# Tuning a minibinder against the GspE N-terminal domain

A tryptophan, flanked by a tyrosine and a proline, marked one side of the binding site on this target, a bacterial type II secretion system protein GspE N-terminal domain-containing protein.

Target sequence: MNTPSRKQFMELVACFKLATEATREALAAEYDQRTQADVAARRPLTPMLAFCMERAGTPARAEAVFNHVLKTSRISYWPLPEVAARLRGNQELKAICFEHFIAPIKATESLLVLCGCNQYDAEGPTAIWQKLAGSKPPFPIVVLSEPERIRKALAQFA

Starting minibinder, 67 residues: RRRRFRRRRSAGMTEKEERLFLIYQWITTLALALLYGDKKGMTEEQRAEIMRFIREAIKEYREVENE

Modelled complex:
Amino acid sequence: MNTPSRKQFMELVACFKLATEATREALAAEYDQRTQADVAARRPLTPMLAFCMERAGTPARAEAVFNHVLKTSRISYWPLPEVAARLRGNQELKAICFEHFIAPIKATESLLVLCGCNQYDAEGPTAIWQKLAGSKPPFPIVVLSEPERIRKALAQFA
Amino acid sequence: RRRRFRRRRSAGMTEKEERLFLIYQWITTLALALLYGDKKGMTEEQRAEIMRFIREAIKEYREVENE
């Protein structure tokens, strides 16, 4: 778990009391084990927001976790993420998008719109941007959606 | 009822209302990019393309609204 993603994780754990101060590292280790299982199964890596929503225990608390992230972020909500059609066959891009749980929903010469659920993850958007940048790199925009909507979009990769 | 307009599509919206909401969300996203673009190193070429997308989105909004 990288440092920016760890910051988001610890913020959610504290805010929603998902662990005590003594057990936070054990919960982080559980998350790392989940992402290792995702790699082995060739699934998109579970984002920590989805993991925290699971650990919230009820649907109402899970929604509260998501709404907290949405309210505290400075990025727009995007209700219907879909991977841009021309990118769906790009296997190298797919691997990066699966690793970081990000759906590239629009890509032009000047604009790249990425839908994710971790406002502190700069590595994912940067890696996608570098993979797609040509001689004129596009301006990147990050938008936010629920993990389940992003997972559905990521299934659109061939 | 107030809710698609609360960042999520409300149950019971028509297809037309859903399309208008999506266009509105797109315009809002682009406007926020412009607001923070100077701090993120947005070039004049990038700014111009985002402005073009906004103009196109406004045109689409009007067309859908009049259907």

Every verdict on binding came from a prediction of the interface, with structures and outcomes alike computed rather than measured.

That tryptophan, the target's W78, lay against W26 in the binder's first helix. The binder's second helix reached the target's K106, L111 and F139. Each variant was made from, and compared with, the best design so far, called the working design.

## Variant 1: F53A

F53, in the binder's second helix, rested on the target's K106 and L111. Cutting it back to alanine was expected to hurt binding. No reliable pose emerged, which suggested that the ring had helped seat the helix by covering nonpolar surface.

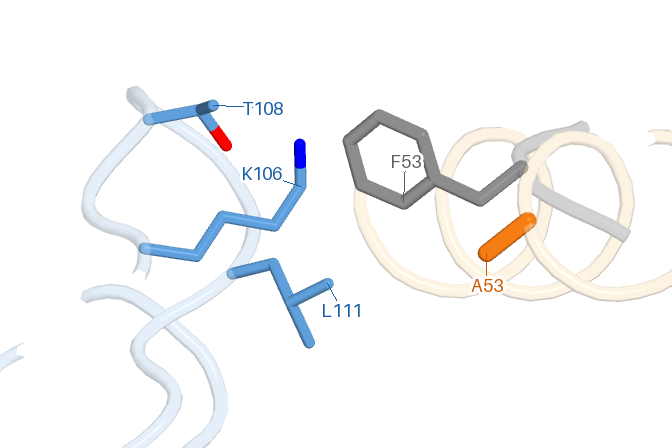
F53A beside the target's K106, T108 and L111, with the old side chain gray, the new one orange and target residues blue. Dashes in these pictures mark polar contacts in a single prediction; the text counts only contacts that most of the models share.

## Variant 2: A33G and K40P

In the binder's first helix, A33 sat against the target's I141, and K40 against its F139. The double mutant was expected to be a far weaker binder and could not be placed with confidence. Glycine and proline both tend to destabilize helices, a plausible cause, though neither mutation was tried alone.

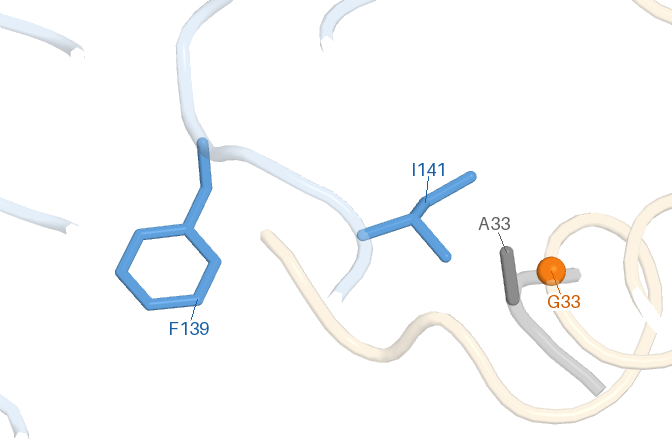
A33G with the target's F139 and I141.

## Variant 3: L32K

L32, in the binder's first helix, only grazed the target's S76. Lysine here was favored by the calculation, and the variant became the working design. K32 formed a hydrogen bond to the backbone of the target's R74. A polar tip probably suited this loop, whose backbone and serine offered partners that leucine could not use.

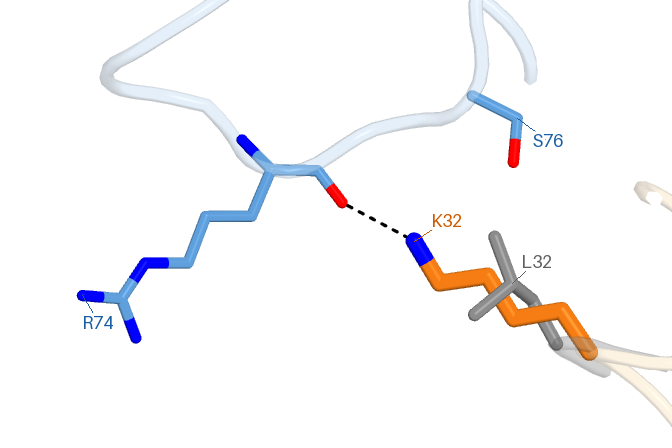
L32K with the target's R74 and S76.

## Variant 4: L30F

The binder's L30, also in the first helix, lightly touched the target's L111 and I141. Phenylalanine was disfavored by the calculation and was dropped. The ring packed against both residues, but the binder's W26 lost the target's L111 and met I105 instead. The added bulk may have disturbed a well-placed neighbor.

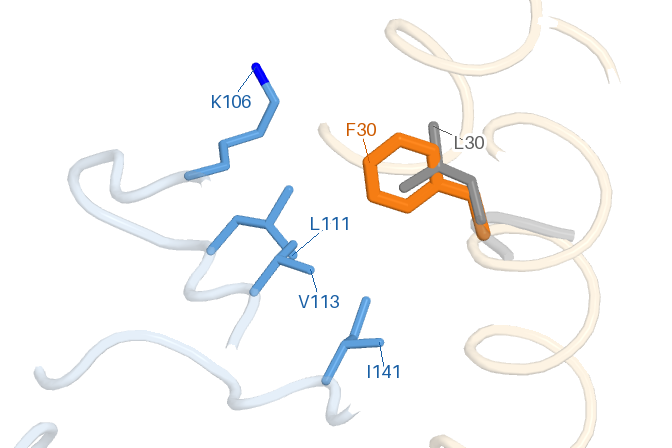
L30F among the target's K106, L111, V113 and I141.

## Variant 5: L22F

In the working design, first-helix L22 lay across the target's W78, P79 and L80. With phenylalanine there, the design was expected to be a weaker binder and was set aside. F22 kept W78 and P79 but lost L80, while the binder's Q25 stopped packing against W78. A broad, flat ring seemed to fit this loop less well.

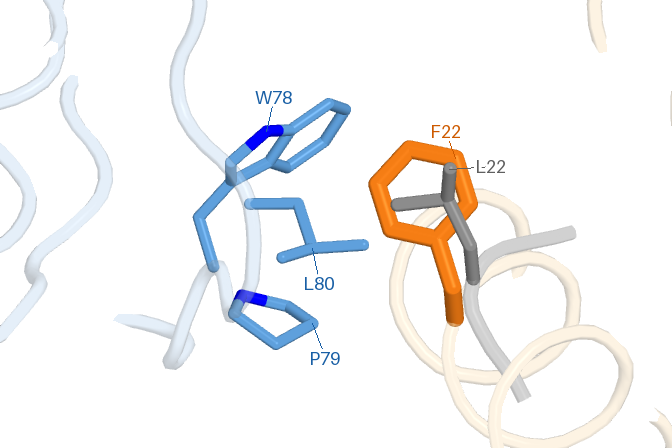
L22F with the target's W78, P79 and L80.

## Variant 6: I50M

I50, in the binder's second helix, leaned on the target's L111. Methionine was expected to hurt binding greatly, so isoleucine stayed. M50 reached the target's F139 and I141 as well as L111, but the binder's E49 lost its hydrogen bonds to the target's T108 and S110. The wider nonpolar contact apparently did not repay that loss.

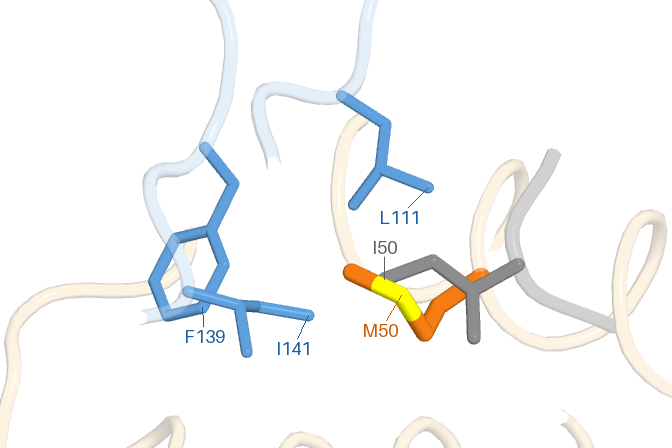
I50M with the target's L111, F139 and I141.

## Variant 7: F5I and T29I

F5, in the binder's N-terminal loop, had no lasting target contact. First-helix T29, hydrogen bonded to the target's S76 at the start, by now only brushed S76, W78, I141 and V143. The variant was expected to be a much stronger binder and became the working design.

I5 found no steady partner, whereas I29 packed against the target's S76, W78 and V143. Isoleucine branches like threonine but is larger and wholly nonpolar, so it probably filled the space beside the tryptophan better. The contacts pointed to T29I, although no variant separated the two mutations.

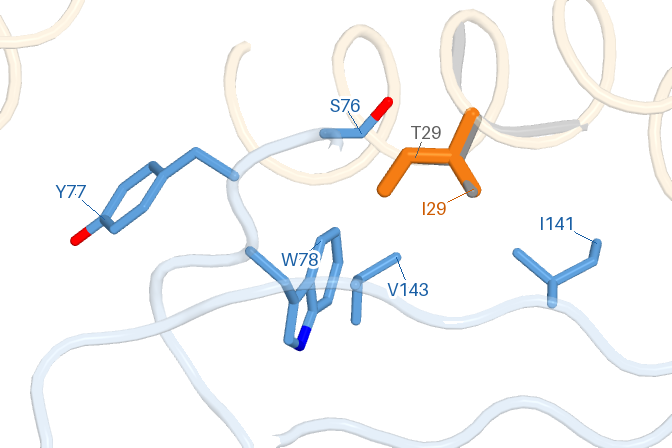
T29I among the target's S76, Y77, W78, I141 and V143.

## Variant 8: R8F and L22P

The binder's loop residue R8 had no steady partner, while L22 covered the target's W78, P79 and L80. Together the mutations were expected to help, and both entered the working design.

F8 skimmed the target's Y77 and R149, and P22 kept the leucine's partners. The binder's F21 also gained packing against the target's Y77, and Q25 against P79. Proline often disrupts a helix, but here its compact ring may have let neighbors settle closer. Either mutation, or both, could have produced the gain.

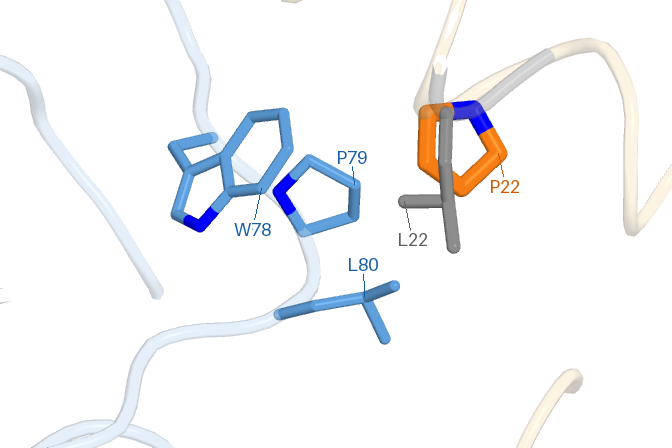
L22P with the target's W78, P79 and L80.

## Variant 9: R2M and R9Q

Neither arginine, both in the binder's N-terminal loop, held a steady target contact. The calculation was indifferent to replacing them, and the working design stood. M2 stayed unengaged, and Q9 brushed the target's N67, Y77 and E146, probably too lightly to matter.

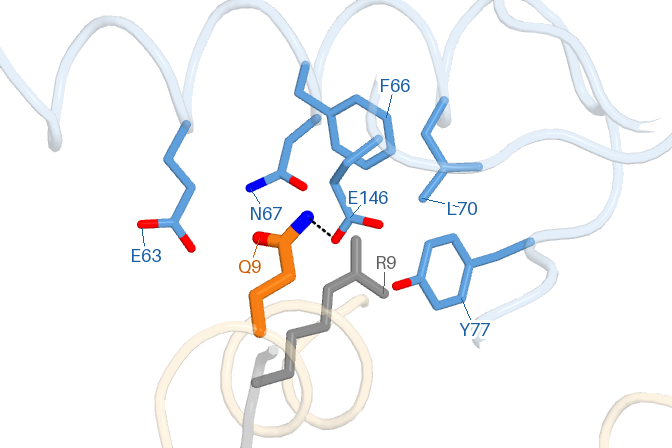
R9Q with target residues including N67, Y77 and E146.

## Variant 10: R9Q

Here the binder's unengaged R9 was changed alone. The mutation was expected neither to help nor to hurt and was not kept. This time Q9 had no stable contact, suggesting that its earlier touches were incidental.

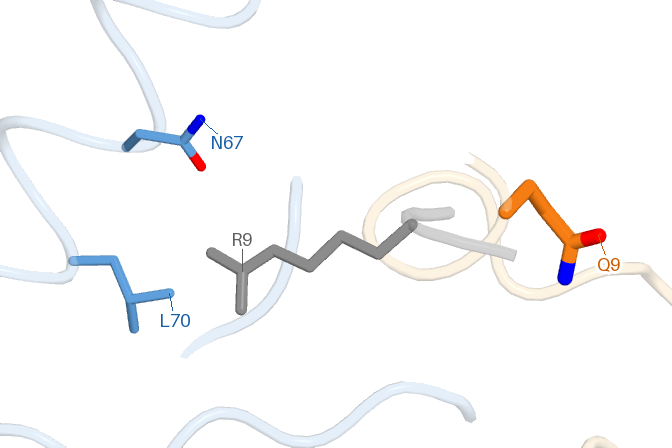
R9Q with the target's N67 and L70.

## Variant 11: S10R and T28E

The binder's S10, in the loop, and T28, in the first helix, both lacked steady partners. The variant was expected to bind about as well as the working design, which was retained. R10 grazed the target's Y77 and E146, and E28 hydrogen bonded to its S76. That bond may have done little more than replace bonds to water.

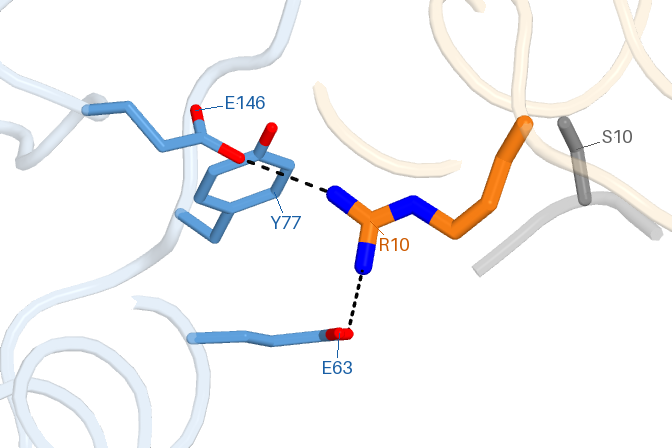
S10R with the target's E63, Y77 and E146.

## Variant 12: S10R

The binder's S10, with no regular target contact, was next mutated by itself. Predicted binding was essentially unchanged, and serine stayed. R10 made no lasting contact either, and the result implied that T28E had also mattered little.

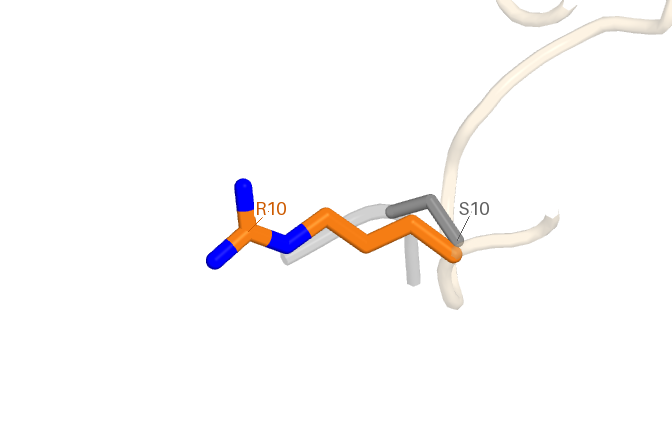
S10R, with no target residue near enough to draw.

## Variant 13: L30Q and M42F

The binder's L30 lightly touched the target's L111 and I141, while M42, in the loop between the helices, rested on the target's F139. The pair was strongly disfavored by the calculation and discarded. With no trustworthy pose, the contacts could not explain why. A polar amide beside nonpolar strands, or a rigid ring crowding F139, might have contributed.

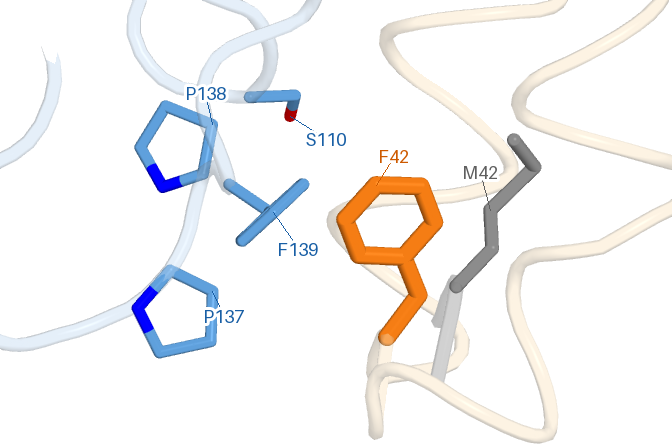
M42F with the target's S110, P137, P138 and F139.

## Variant 14: P22R and L30R

In the binder's first helix, P22 packed against the target's W78, P79 and L80, and L30 just reached L111 and I141. Arginine at both positions was expected to make little difference and was not adopted. The binder took a different pose, however, in which neither arginine had a steady contact. The tie therefore did not show that the original interface tolerated these charges.

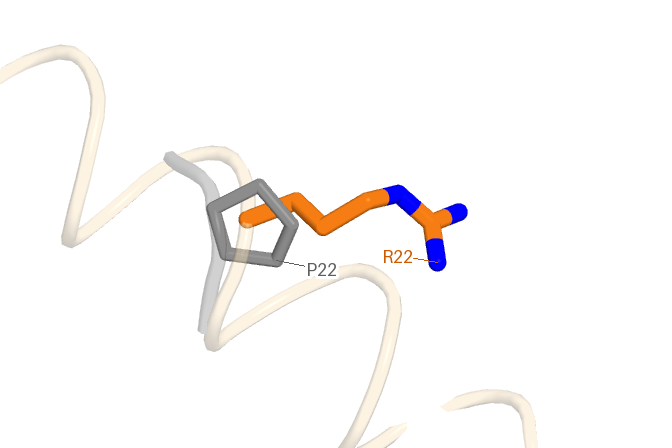
P22R, with the old binder laid onto the new pose and no target residue close enough to draw.

## Variant 15: K32E

The binder's K32 hydrogen bonded to the backbone of the target's R74. Reversing its charge was neither favored nor disfavored by the calculation, so lysine remained. E32 bonded to the target's S76 instead. Taken with L32K, this suggested that hydrogen bonding to the loop mattered more than the sign of the charge.

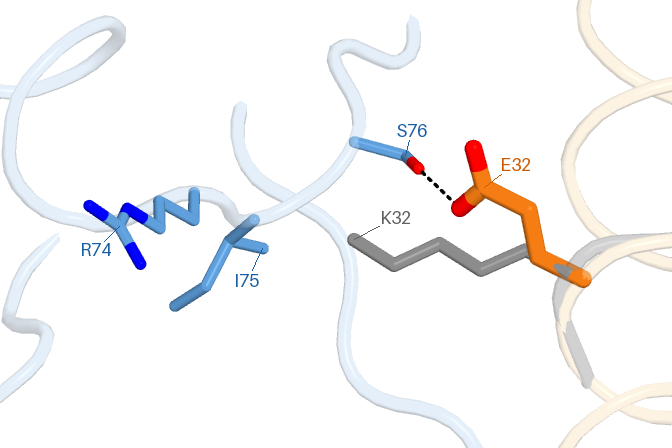
K32E with the target's R74, I75 and S76.

## Variant 16: F8H

F8, in the binder's N-terminal loop, made glancing contact with the target's Y77 and R149. The histidine variant was expected to be a comparable binder and was not taken up. H8 had no steady partner, hinting that those touches were dispensable and that L22P had mattered more in variant 8.

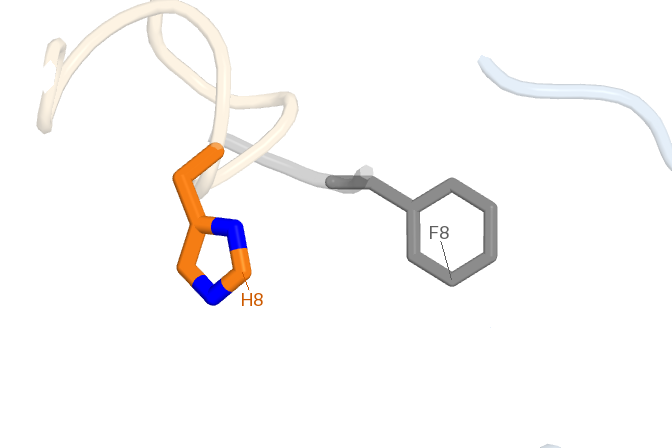
F8H, with the old binder overlaid on the new pose and no target residue within drawing range.

## Variant 17: R4E

R4, in the same binder loop, had no persistent target contact. Glutamate was expected to leave binding much as it was, and the working design stood. E4 was likewise unengaged. Elsewhere, the binder's R9 settled against the target's F66, Y77 and E146, while P22 lost the target's W78, changes that may have offset each other.

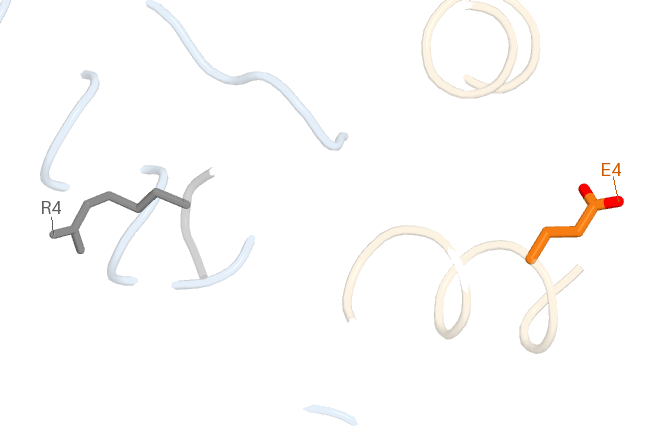
R4E, with the old binder superposed on the new pose and no target residue near enough to show.

## The final design

The best design was variant 8, carrying F5I, R8F, L22P, T29I and L32K. It was expected to be a far stronger binder than the starting design, and its interface was predicted with confidence.

Final sequence: RRRRIRRFRSAGMTEKEERLFPIYQWITILAKALLYGDKKGMTEEQRAEIMRFIREAIKEYREVENE

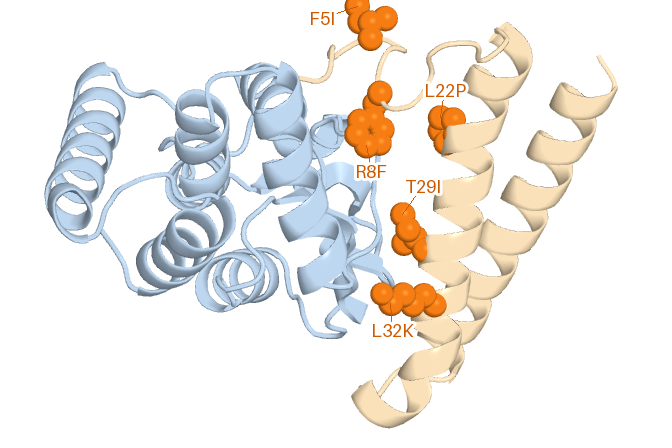
The final complex, with the target pale blue, the binder pale orange and side chains that differ from the start as orange spheres.

## What the predictions favored

Along the target's loop from R74 to L80, the predictions favored closely fitting nonpolar side chains, with proline at binder position 22 and isoleucine at 29, though each arrived alongside another mutation. The binder's aromatic F21 and W26 met the target's Y77 and W78, and its Q25 hydrogen bonded to the Y77 backbone. At binder position 32, a long hydrogen-bonding side chain of either charge served.

Across the target's strands, the favored design kept the binder's F53 and I50 on L111, A33 on I141, and K40, M42 and Q46 on F139. Acidic residues lined the edge, with the binder's E49 bonding to the target's T108 and S110, and E45 forming a salt bridge with its K136.

The predictions disfavored phenylalanine at binder position 22 or 30, methionine at 50 and alanine at 53, as well as A33G with K40P and L30Q with M42F. Mutations confined to the N-terminal loop changed little, and extra packing did not help predicted binding where neighbors lost their own contacts.